An arginine stands on a helix at the edge of this binding site, a positive charge beside a patch of leucine, methionine and aspartate side chains and an exposed strand. It belongs to an N-acetyltransferase domain-containing protein from Neisseriaceae, the target here for a nanobody. Every structure and binding outcome below is a computer prediction, and none has been measured in the lab.

The target sequence: MSEKIILPVLSLGGVRLEPLDVHHETGLREAVCDGEVWKLGVTSAPHPDRVADYIGTALATRLAFAVVDEEAGRVVGTTAYYHFEPQIPRLDIGFTWYAASARRTRINTCCKIMLLDSAFDVLACRCVGWRTDILNLASQRAIERLGAEKDGVLRMHMLRKDGSVRDTVVYSMLREDWCKNREILTGRLAGYGVQV

The starting nanobody: QVQLVESGGGLVQAGGSLRLSCAASGYTSSIKYMGWYRQAPGKERELVAGIILDIGMTYYADSVKGRFTISRDNAKNTVYLQMNSLKPEDTAVYYCAAGGRRLPRPEYWGQGTQVTVSS

Backbone model:
Amino acid sequence: MSEKIILPVLSLGGVRLEPLDVHHETGLREAVCDGEVWKLGVTSAPHPDRVADYIGTALATRLAFAVVDEEAGRVVGTTAYYHFEPQIPRLDIGFTWYAASARRTRINTCCKIMLLDSAFDVLACRCVGWRTDILNLASQRAIERLGAEKDGVLRMHMLRKDGSVRDTVVYSMLREDWCKNREILTGRLAGYGVQV
Amino acid sequence: QVQLVESGGGLVQAGGSLRLSCAASGYTSSIKYMGWYRQAPGKERELVAGIILDIGMTYYADSVKGRFTISRDNAKNTVYLQMNSLKPEDTAVYYCAAGGRRLPRPEYWGQGTQVTVSS
Repeated sequence: MSEKIILPVLSLGGVRLEPLDVHHETGLREAVCDGEVWKLGVTSAPHPDRVADYIGTALATRLAFAVVDEEAGRVVGTTAYYHFEPQIPRLDIGFTWYAASARRTRINTCCKIMLLDSAFDVLACRCVGWRTDILNLASQRAIERLGAEKDGVLRMHMLRKDGSVRDTVVYSMLREDWCKNREILTGRLAGYGVQV
Repeated sequence: QVQLVESGGGLVQAGGSLRLSCAASGYTSSIKYMGWYRQAPGKERELVAGIILDIGMTYYADSVKGRFTISRDNAKNTVYLQMNSLKPEDTAVYYCAAGGRRLPRPEYWGQGTQVTVSS
């Protein structure tokens, strides 16, 4: 009998990550409508009418969180761990999207710190990975700003929703890199006015 | 090297509140994590809440989310566990724990304080 990983509730800087559940449906629908996030071609964000199905798929296939802005009192997005390989151990972070109003705020930085501290320090991962579409330049720059290394490109990796074929850029960060990169990220919180 | 002293346990009615405190003394510059574990009779000790002292990142067991809040006062080397909406199943000995890594891997334990929630 395999044991399932039970995700914790994490909080930092007025941002909470809590395990995704069916009760987040209304909040995620509101979040995806903030800036019509589902219309961005390279995101995983669902159409508002498909949020319930999106949650069902997330619960079946990955270790997903709802992202809650505690100051605004609302769900502002979602993120997940996936591809957990317990024998290494390692995992990937992805399926991340935010309401437009939550972008360019402390939200993403807080989430990255919480997810990486948890992955490296709680789950004892030796490596964390990211995968993103070669056309998603914003995602690539964001991952590189974390201090992740580009491992390569998977050619003709998968289909996009429009039927075109996606090349996927692969990144990683090792546990020994996290201490330095963590200092950089926590310094960015001061730029958002987050007291630590 | 590091000593942890808990206080604030006791008997409370279901639905009530308690606040636990844990003061750390000794070589406290070596600790980076403090937290609370609990152990009910016949069960294994389980993590309830934790806090990473340098940035205030917190962990909660799903069973206590929304009801319990961990906080810190770094000037006093003290962490608190505010326990609201208590249920009989929260009855346990609560242990303060601390460690020198950011991981919730305790190296130091307190003596424990009993929390009893009556129906």

Residues are numbered sequentially along each chain, without an antibody numbering scheme. In the starting model, the nanobody's Thr58 and Tyr60 form backbone hydrogen bonds with Ser11 and Val9 of the target's strand. Its CDR2 loop also supplies hydrophobic contacts through Ile55, Met57 and Tyr59, while Asp54 pairs with that target arginine, Arg182. CDR3 reaches the target's helical Asp117, Asp121 and Val122. Each mutant is built on the current lead, the best design up to that point, and compared with it.

The first mutant, Met57→Ser in CDR2, is predicted to weaken binding sharply. Methionine lies against the target's Leu10, Met114 and Asp117, spanning strand and helix. With serine, the nanobody has no reliable placement, probably because such a short, polar side chain cannot cover that surface. The starting design remains the current lead.

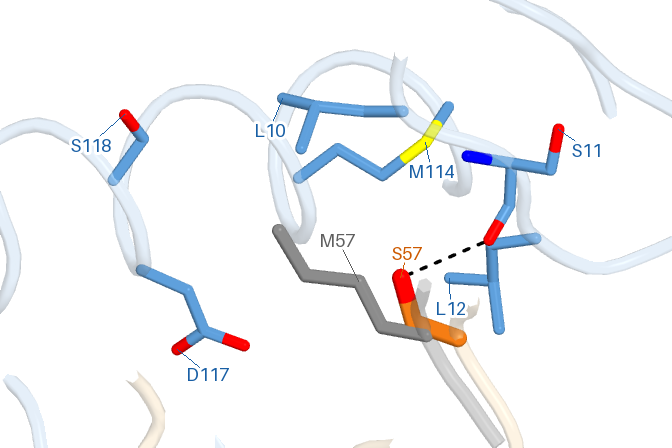
Met57→Ser, with the old side chain in gray, the new one in orange, and target residues including Leu10, Met114 and Asp117 in blue. The close-ups each come from a single predicted structure, whose polar contacts are dashed; the discussion ignores those that don't recur across predictions.

Next door, Gly56→Glu ranks lower and is dropped. The glycine only grazes the target's Ser11, and the mutant's binding mode is uncertain, so contacts explain little. Glutamate may restrict a bend in CDR2 that glycine makes easily.

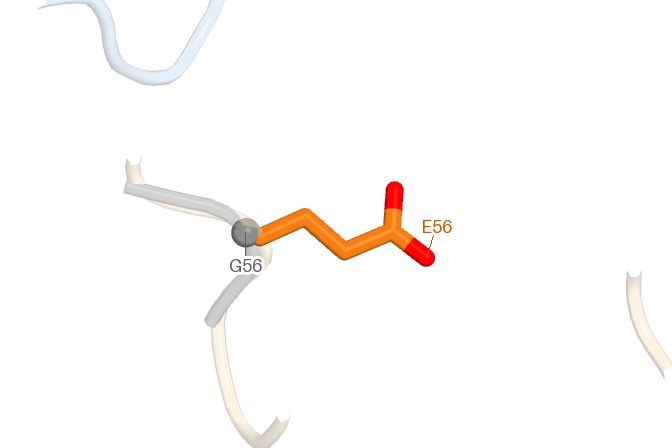
Gly56→Glu, with no target residue near enough to be drawn.

With Ile55→Tyr, computed binding goes down steeply. This CDR2 isoleucine nestles among the target's Leu12, Thr186 and Val196, whereas the tyrosine mutant cannot be docked with confidence. A rigid ring tipped with a hydroxyl is probably too large for the space, and isoleucine stays.

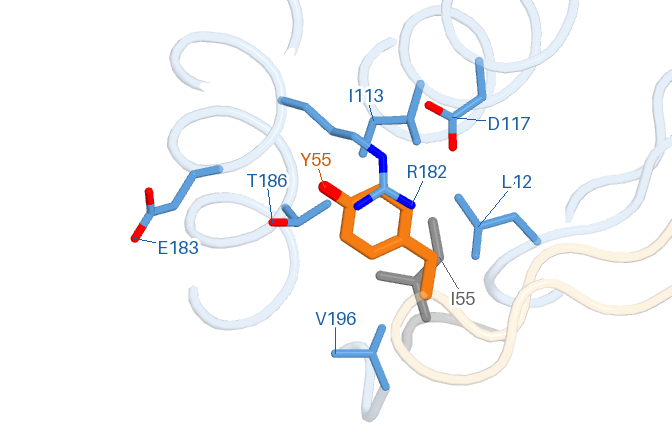
Ile55→Tyr laid onto the earlier design's pose, with target residues including Leu12, Thr186 and Val196.

Ile52→Thr, also in CDR2, is predicted to strengthen binding greatly and becomes the current lead. Old and new side chains alike only brush the target's Arg182, and the nanobody's Arg102 even loses its salt bridges to the target's Asp117 and Asp121. The contacts therefore do not explain the gain. One possibility is that a smaller, polar side chain is more comfortable beside the charged part of the site.

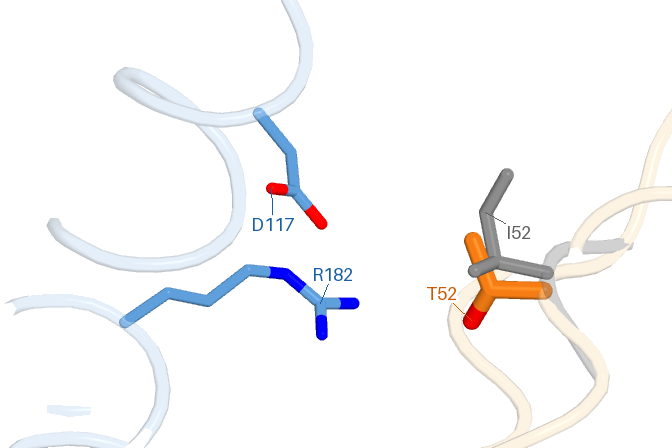
Ile52→Thr, shown with the target's Asp117 and Arg182.

On this new background, Met57→Lys is predicted to destabilize the complex severely and is discarded. Methionine now touches the target's Leu12 as well as Leu10, Met114 and Asp117, while lysine yields no trustworthy arrangement. Lysine has similar reach and could in principle pair with the aspartate, but burying its charge among hydrophobic residues likely costs too much.

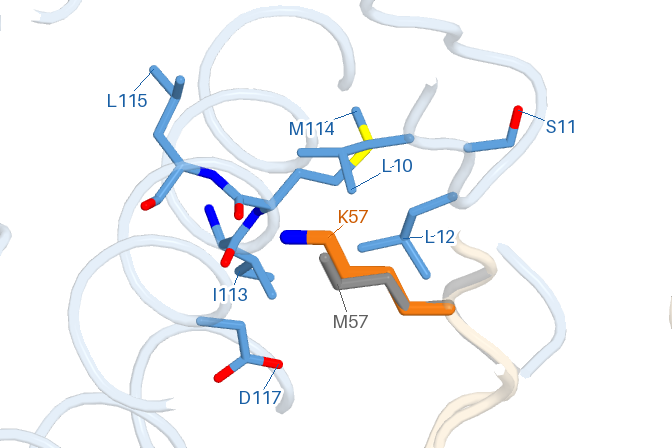
Met57→Lys laid onto the earlier design's pose, with target residues including Leu10, Leu12, Met114 and Asp117.

The double mutant Met57→Leu and Thr58→Lys ranks higher, and both CDR2 replacements are carried forward. Leucine keeps the target's Leu12, Met114 and Asp117 as neighbors and trades Leu10 for Ile113. Lysine preserves the hydrogen bond to the target's Ser11, which runs through the backbone and needs no particular side chain. A better hydrophobic fit at position 57 is plausible, but neither replacement is tested alone, so the credit cannot be assigned.

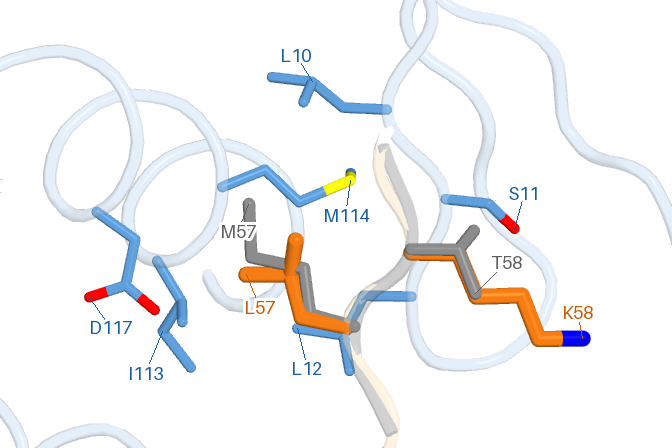
Met57→Leu and Thr58→Lys, with target residues including Ser11, Leu12, Ile113 and Met114.

In CDR3, Arg101→Trp is predicted to be deleterious. In the current lead, this arginine forms salt bridges with the target's Asp117 and Asp121, despite lying near the positive Arg182. Tryptophan finds no lasting contact. Its neighbors adjust too: Arg102 moves against the target's like-charged Arg182, and Leu103 takes over from Pro104 against the target's Asp121. Losing the charge pairing is the likely cost, and the arginine is retained.

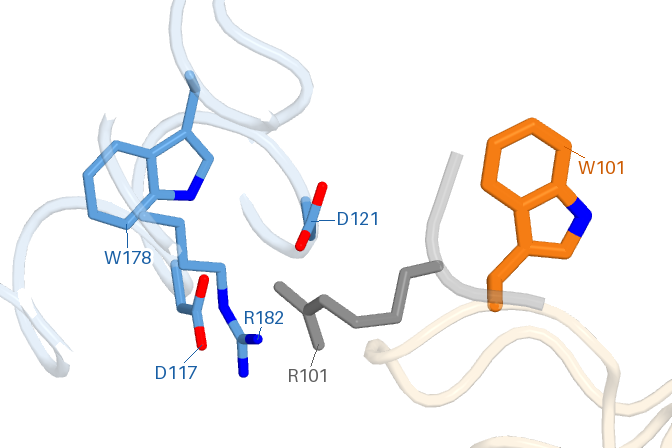
Arg101→Trp, shown with the target's Asp117, Asp121, Trp178 and Arg182.

Pro104→Gly makes computed binding go up, and it joins the current lead. Proline rests on the target's Asp121 and Val122, whereas glycine merely skims Asp121, so added contact cannot be the reason. Exchanging the most constrained backbone for the most flexible may let CDR3 settle with less strain.

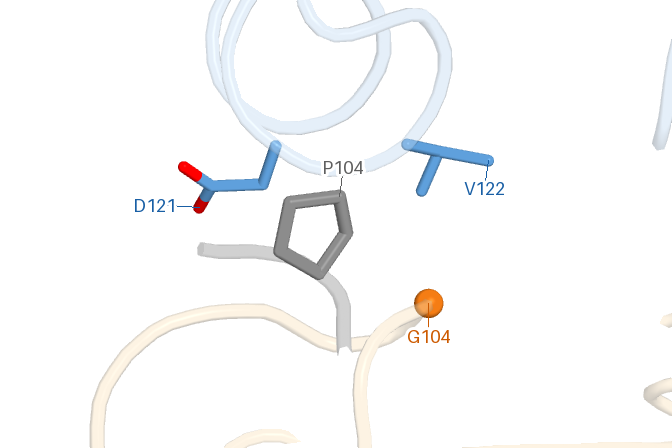
Pro104→Gly, shown with the target's Asp121 and Val122.

Back in CDR2, Ile55→Trp ranks far lower and is set aside. Isoleucine's fit against the target's Leu12, Thr186 and Val196 gives way to an uncertain complex. Together with the tyrosine result, this suggests that the spot has no room for an aromatic ring, however hydrophobic.

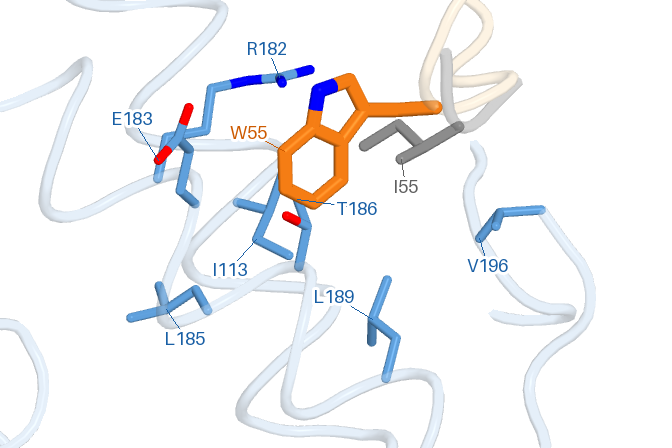
Ile55→Trp laid onto the earlier design's pose, with target residues including Arg182, Thr186, Leu189 and Val196.

Combining Ile55→Met in CDR2 with Leu103→Tyr in CDR3 is predicted to weaken binding greatly, so neither is kept. The mutant alters both the isoleucine's hydrophobic cluster and the leucine's contact with the target's Val122, and no dependable binding mode emerges. Flexible methionine may fill the space poorly, or tyrosine may crowd the helix, but the effects cannot be separated.

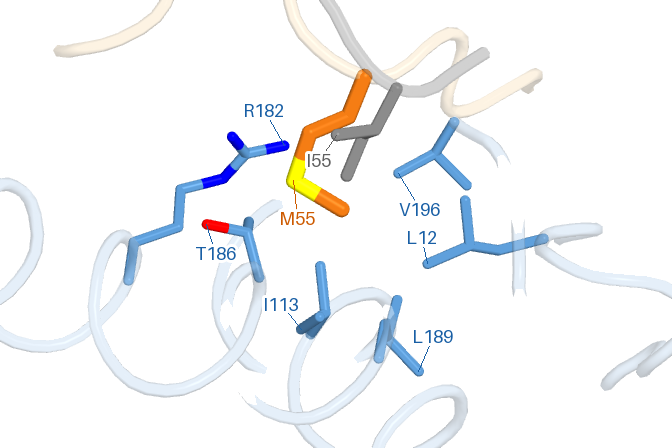
Ile55→Met, with target residues including Leu12, Thr186 and Val196.

Gly56→Asp is predicted to be neutral, and the current lead keeps its glycine. Either residue makes only glancing contact with the target's Ser11 and Leu12. This CDR2 position can evidently accept a side chain, even a negative one, so neither charge nor the loss of glycine fully explains the earlier glutamate result. Glutamate's extra length, or the different background it was tried on, may matter.

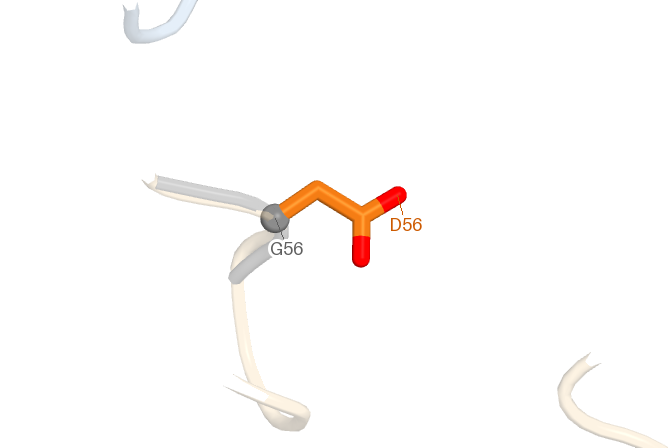
Gly56→Asp, with no target residue close enough to appear.

With Leu57→Arg and Tyr59→Ser together in CDR2, computed binding drops a long way. Arginine gains a salt bridge to the target's Asp117 and still lies along Leu12 and Met114, but it loses Ile113 and brings its charge near Arg182. Tyrosine had covered the target's Pro8, Leu10 and Val122, while serine scarcely reaches the stretch from Pro8 to Leu10. The nanobody shifts, and its framework Tyr60 no longer leans on the target's Val9. Either replacement could be responsible, and the new salt bridge does not rescue the pair. The current lead stands.

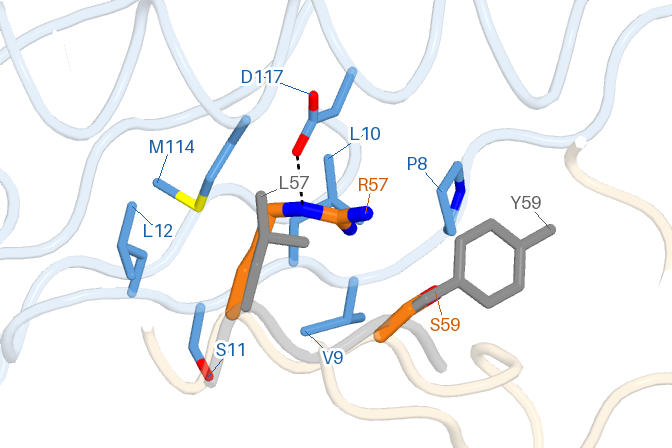
Leu57→Arg and Tyr59→Ser, with target residues including Pro8, Leu10, Met114 and Asp117.

Another CDR2 pair, Asp54→Tyr and Tyr59→Trp, is predicted to be strongly deleterious and is left behind. The first removes the charge that pairs with the target's Arg182, and the second puts a larger ring where tyrosine meets the target's Pro8, Leu10 and Val122. Lost attraction and crowding are both reasonable guesses, but the mutant's position is too uncertain to choose between them.

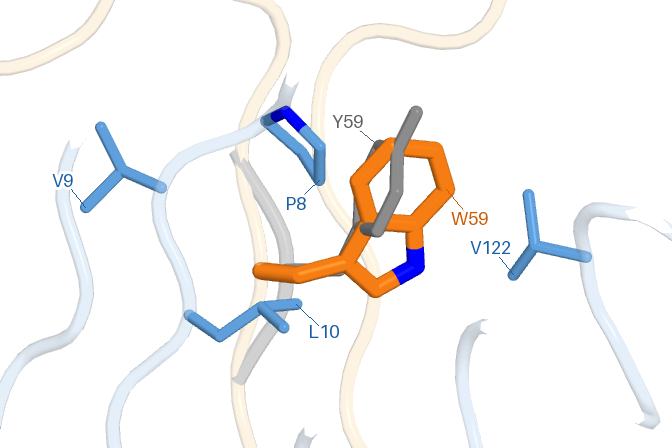
Tyr59→Trp laid onto the earlier design's pose, with the target's Pro8, Val9, Leu10 and Val122.

Thr52→Val ranks lower, so threonine stays in CDR2. Both sit at the fringe of the target's Asp117 and Arg182, with no evident change in contact. The comparison is useful because valine has nearly the same shape as threonine, with a methyl in place of the hydroxyl. Since threonine outranks both valine and isoleucine, polarity probably matters here, beyond size alone.

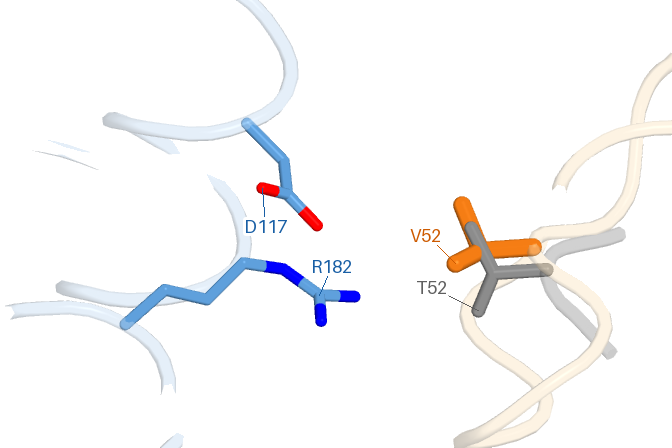
Thr52→Val, shown with the target's Asp117 and Arg182.

Leu57→Ile is predicted to destabilize the complex and is not adopted. Isoleucine still meets the target's Leu12 and Asp117 but loses leucine's contacts with Ile113 and Met114. The two are isomers, and isoleucine branches closer to the backbone, which apparently leaves less bulk at the tip where CDR2 meets the helix.

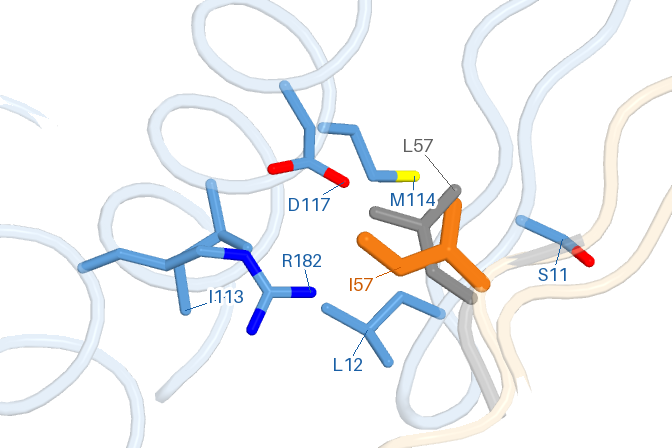
Leu57→Ile, with target residues including Leu12, Ile113, Met114 and Asp117.

Arg102→Gln in CDR3 leaves computed binding about where it was, and the current lead is unchanged. Arginine sits near the target's like-charged Arg175, while glutamine rests against the target's Asp121. Removing a repulsion might be expected to help, so the result suggests that this one costs little, perhaps because water screens it.

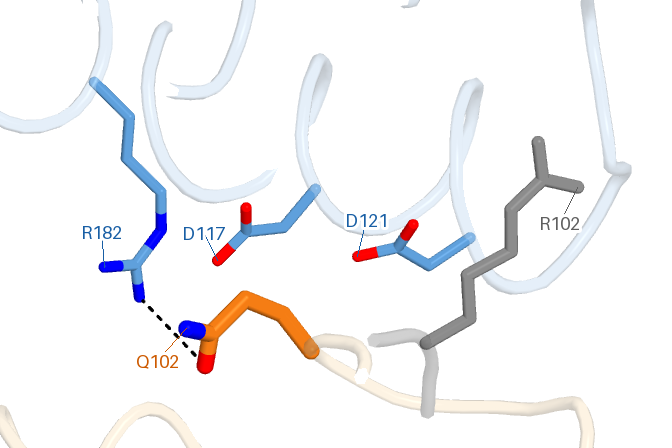
Arg102→Gln, with the old nanobody laid onto the new pose and the target's Asp117, Asp121 and Arg182 drawn.

The best design overall carries Ile52→Thr, Met57→Leu, Thr58→Lys and Pro104→Gly. It ranks far higher than the starting nanobody, and its interface is predicted with confidence.

Its sequence: QVQLVESGGGLVQAGGSLRLSCAASGYTSSIKYMGWYRQAPGKERELVAGITLDIGLKYYADSVKGRFTISRDNAKNTVYLQMNSLKPEDTAVYYCAAGGRRLGRPEYWGQGTQVTVSS

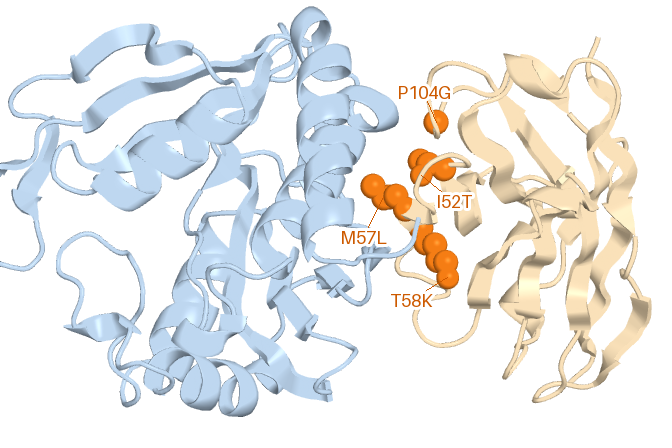
The whole final complex, with the target in pale blue, the nanobody in pale orange, and side chains that differ from the start as orange spheres.

For this target, the predictions favor a binder that pairs its backbone with the exposed strand and lays well-fitted hydrophobic side chains beside it. Nanobody positions 58 and 60 make the backbone bonds to the target's Ser11 and Val9, with framework Lys65 also resting on Val9. Position 55 does best with isoleucine among the residues tried. Position 57 favors a hydrophobic side chain that reaches the target's Met114, with leucine ranking best in the company of Lys58. The interface also retains Asp54 opposite the target's Arg182, and Tyr59 and Leu103 against its Val122, although these were only replaced in double mutants, so their individual needs are less certain.

Around that core, the predictions favor a small polar threonine at nanobody position 52 and a flexible glycine at 104, and they tolerate aspartate at 56 and glutamine at 102. They argue against aromatic rings at 55, against very small, positively charged or beta-branched side chains at 57, and, on the backgrounds tried, against glutamate at 56 and tryptophan at 101. Despite the charged residues around the site, they give no reason to sacrifice hydrophobic fit for an extra salt bridge.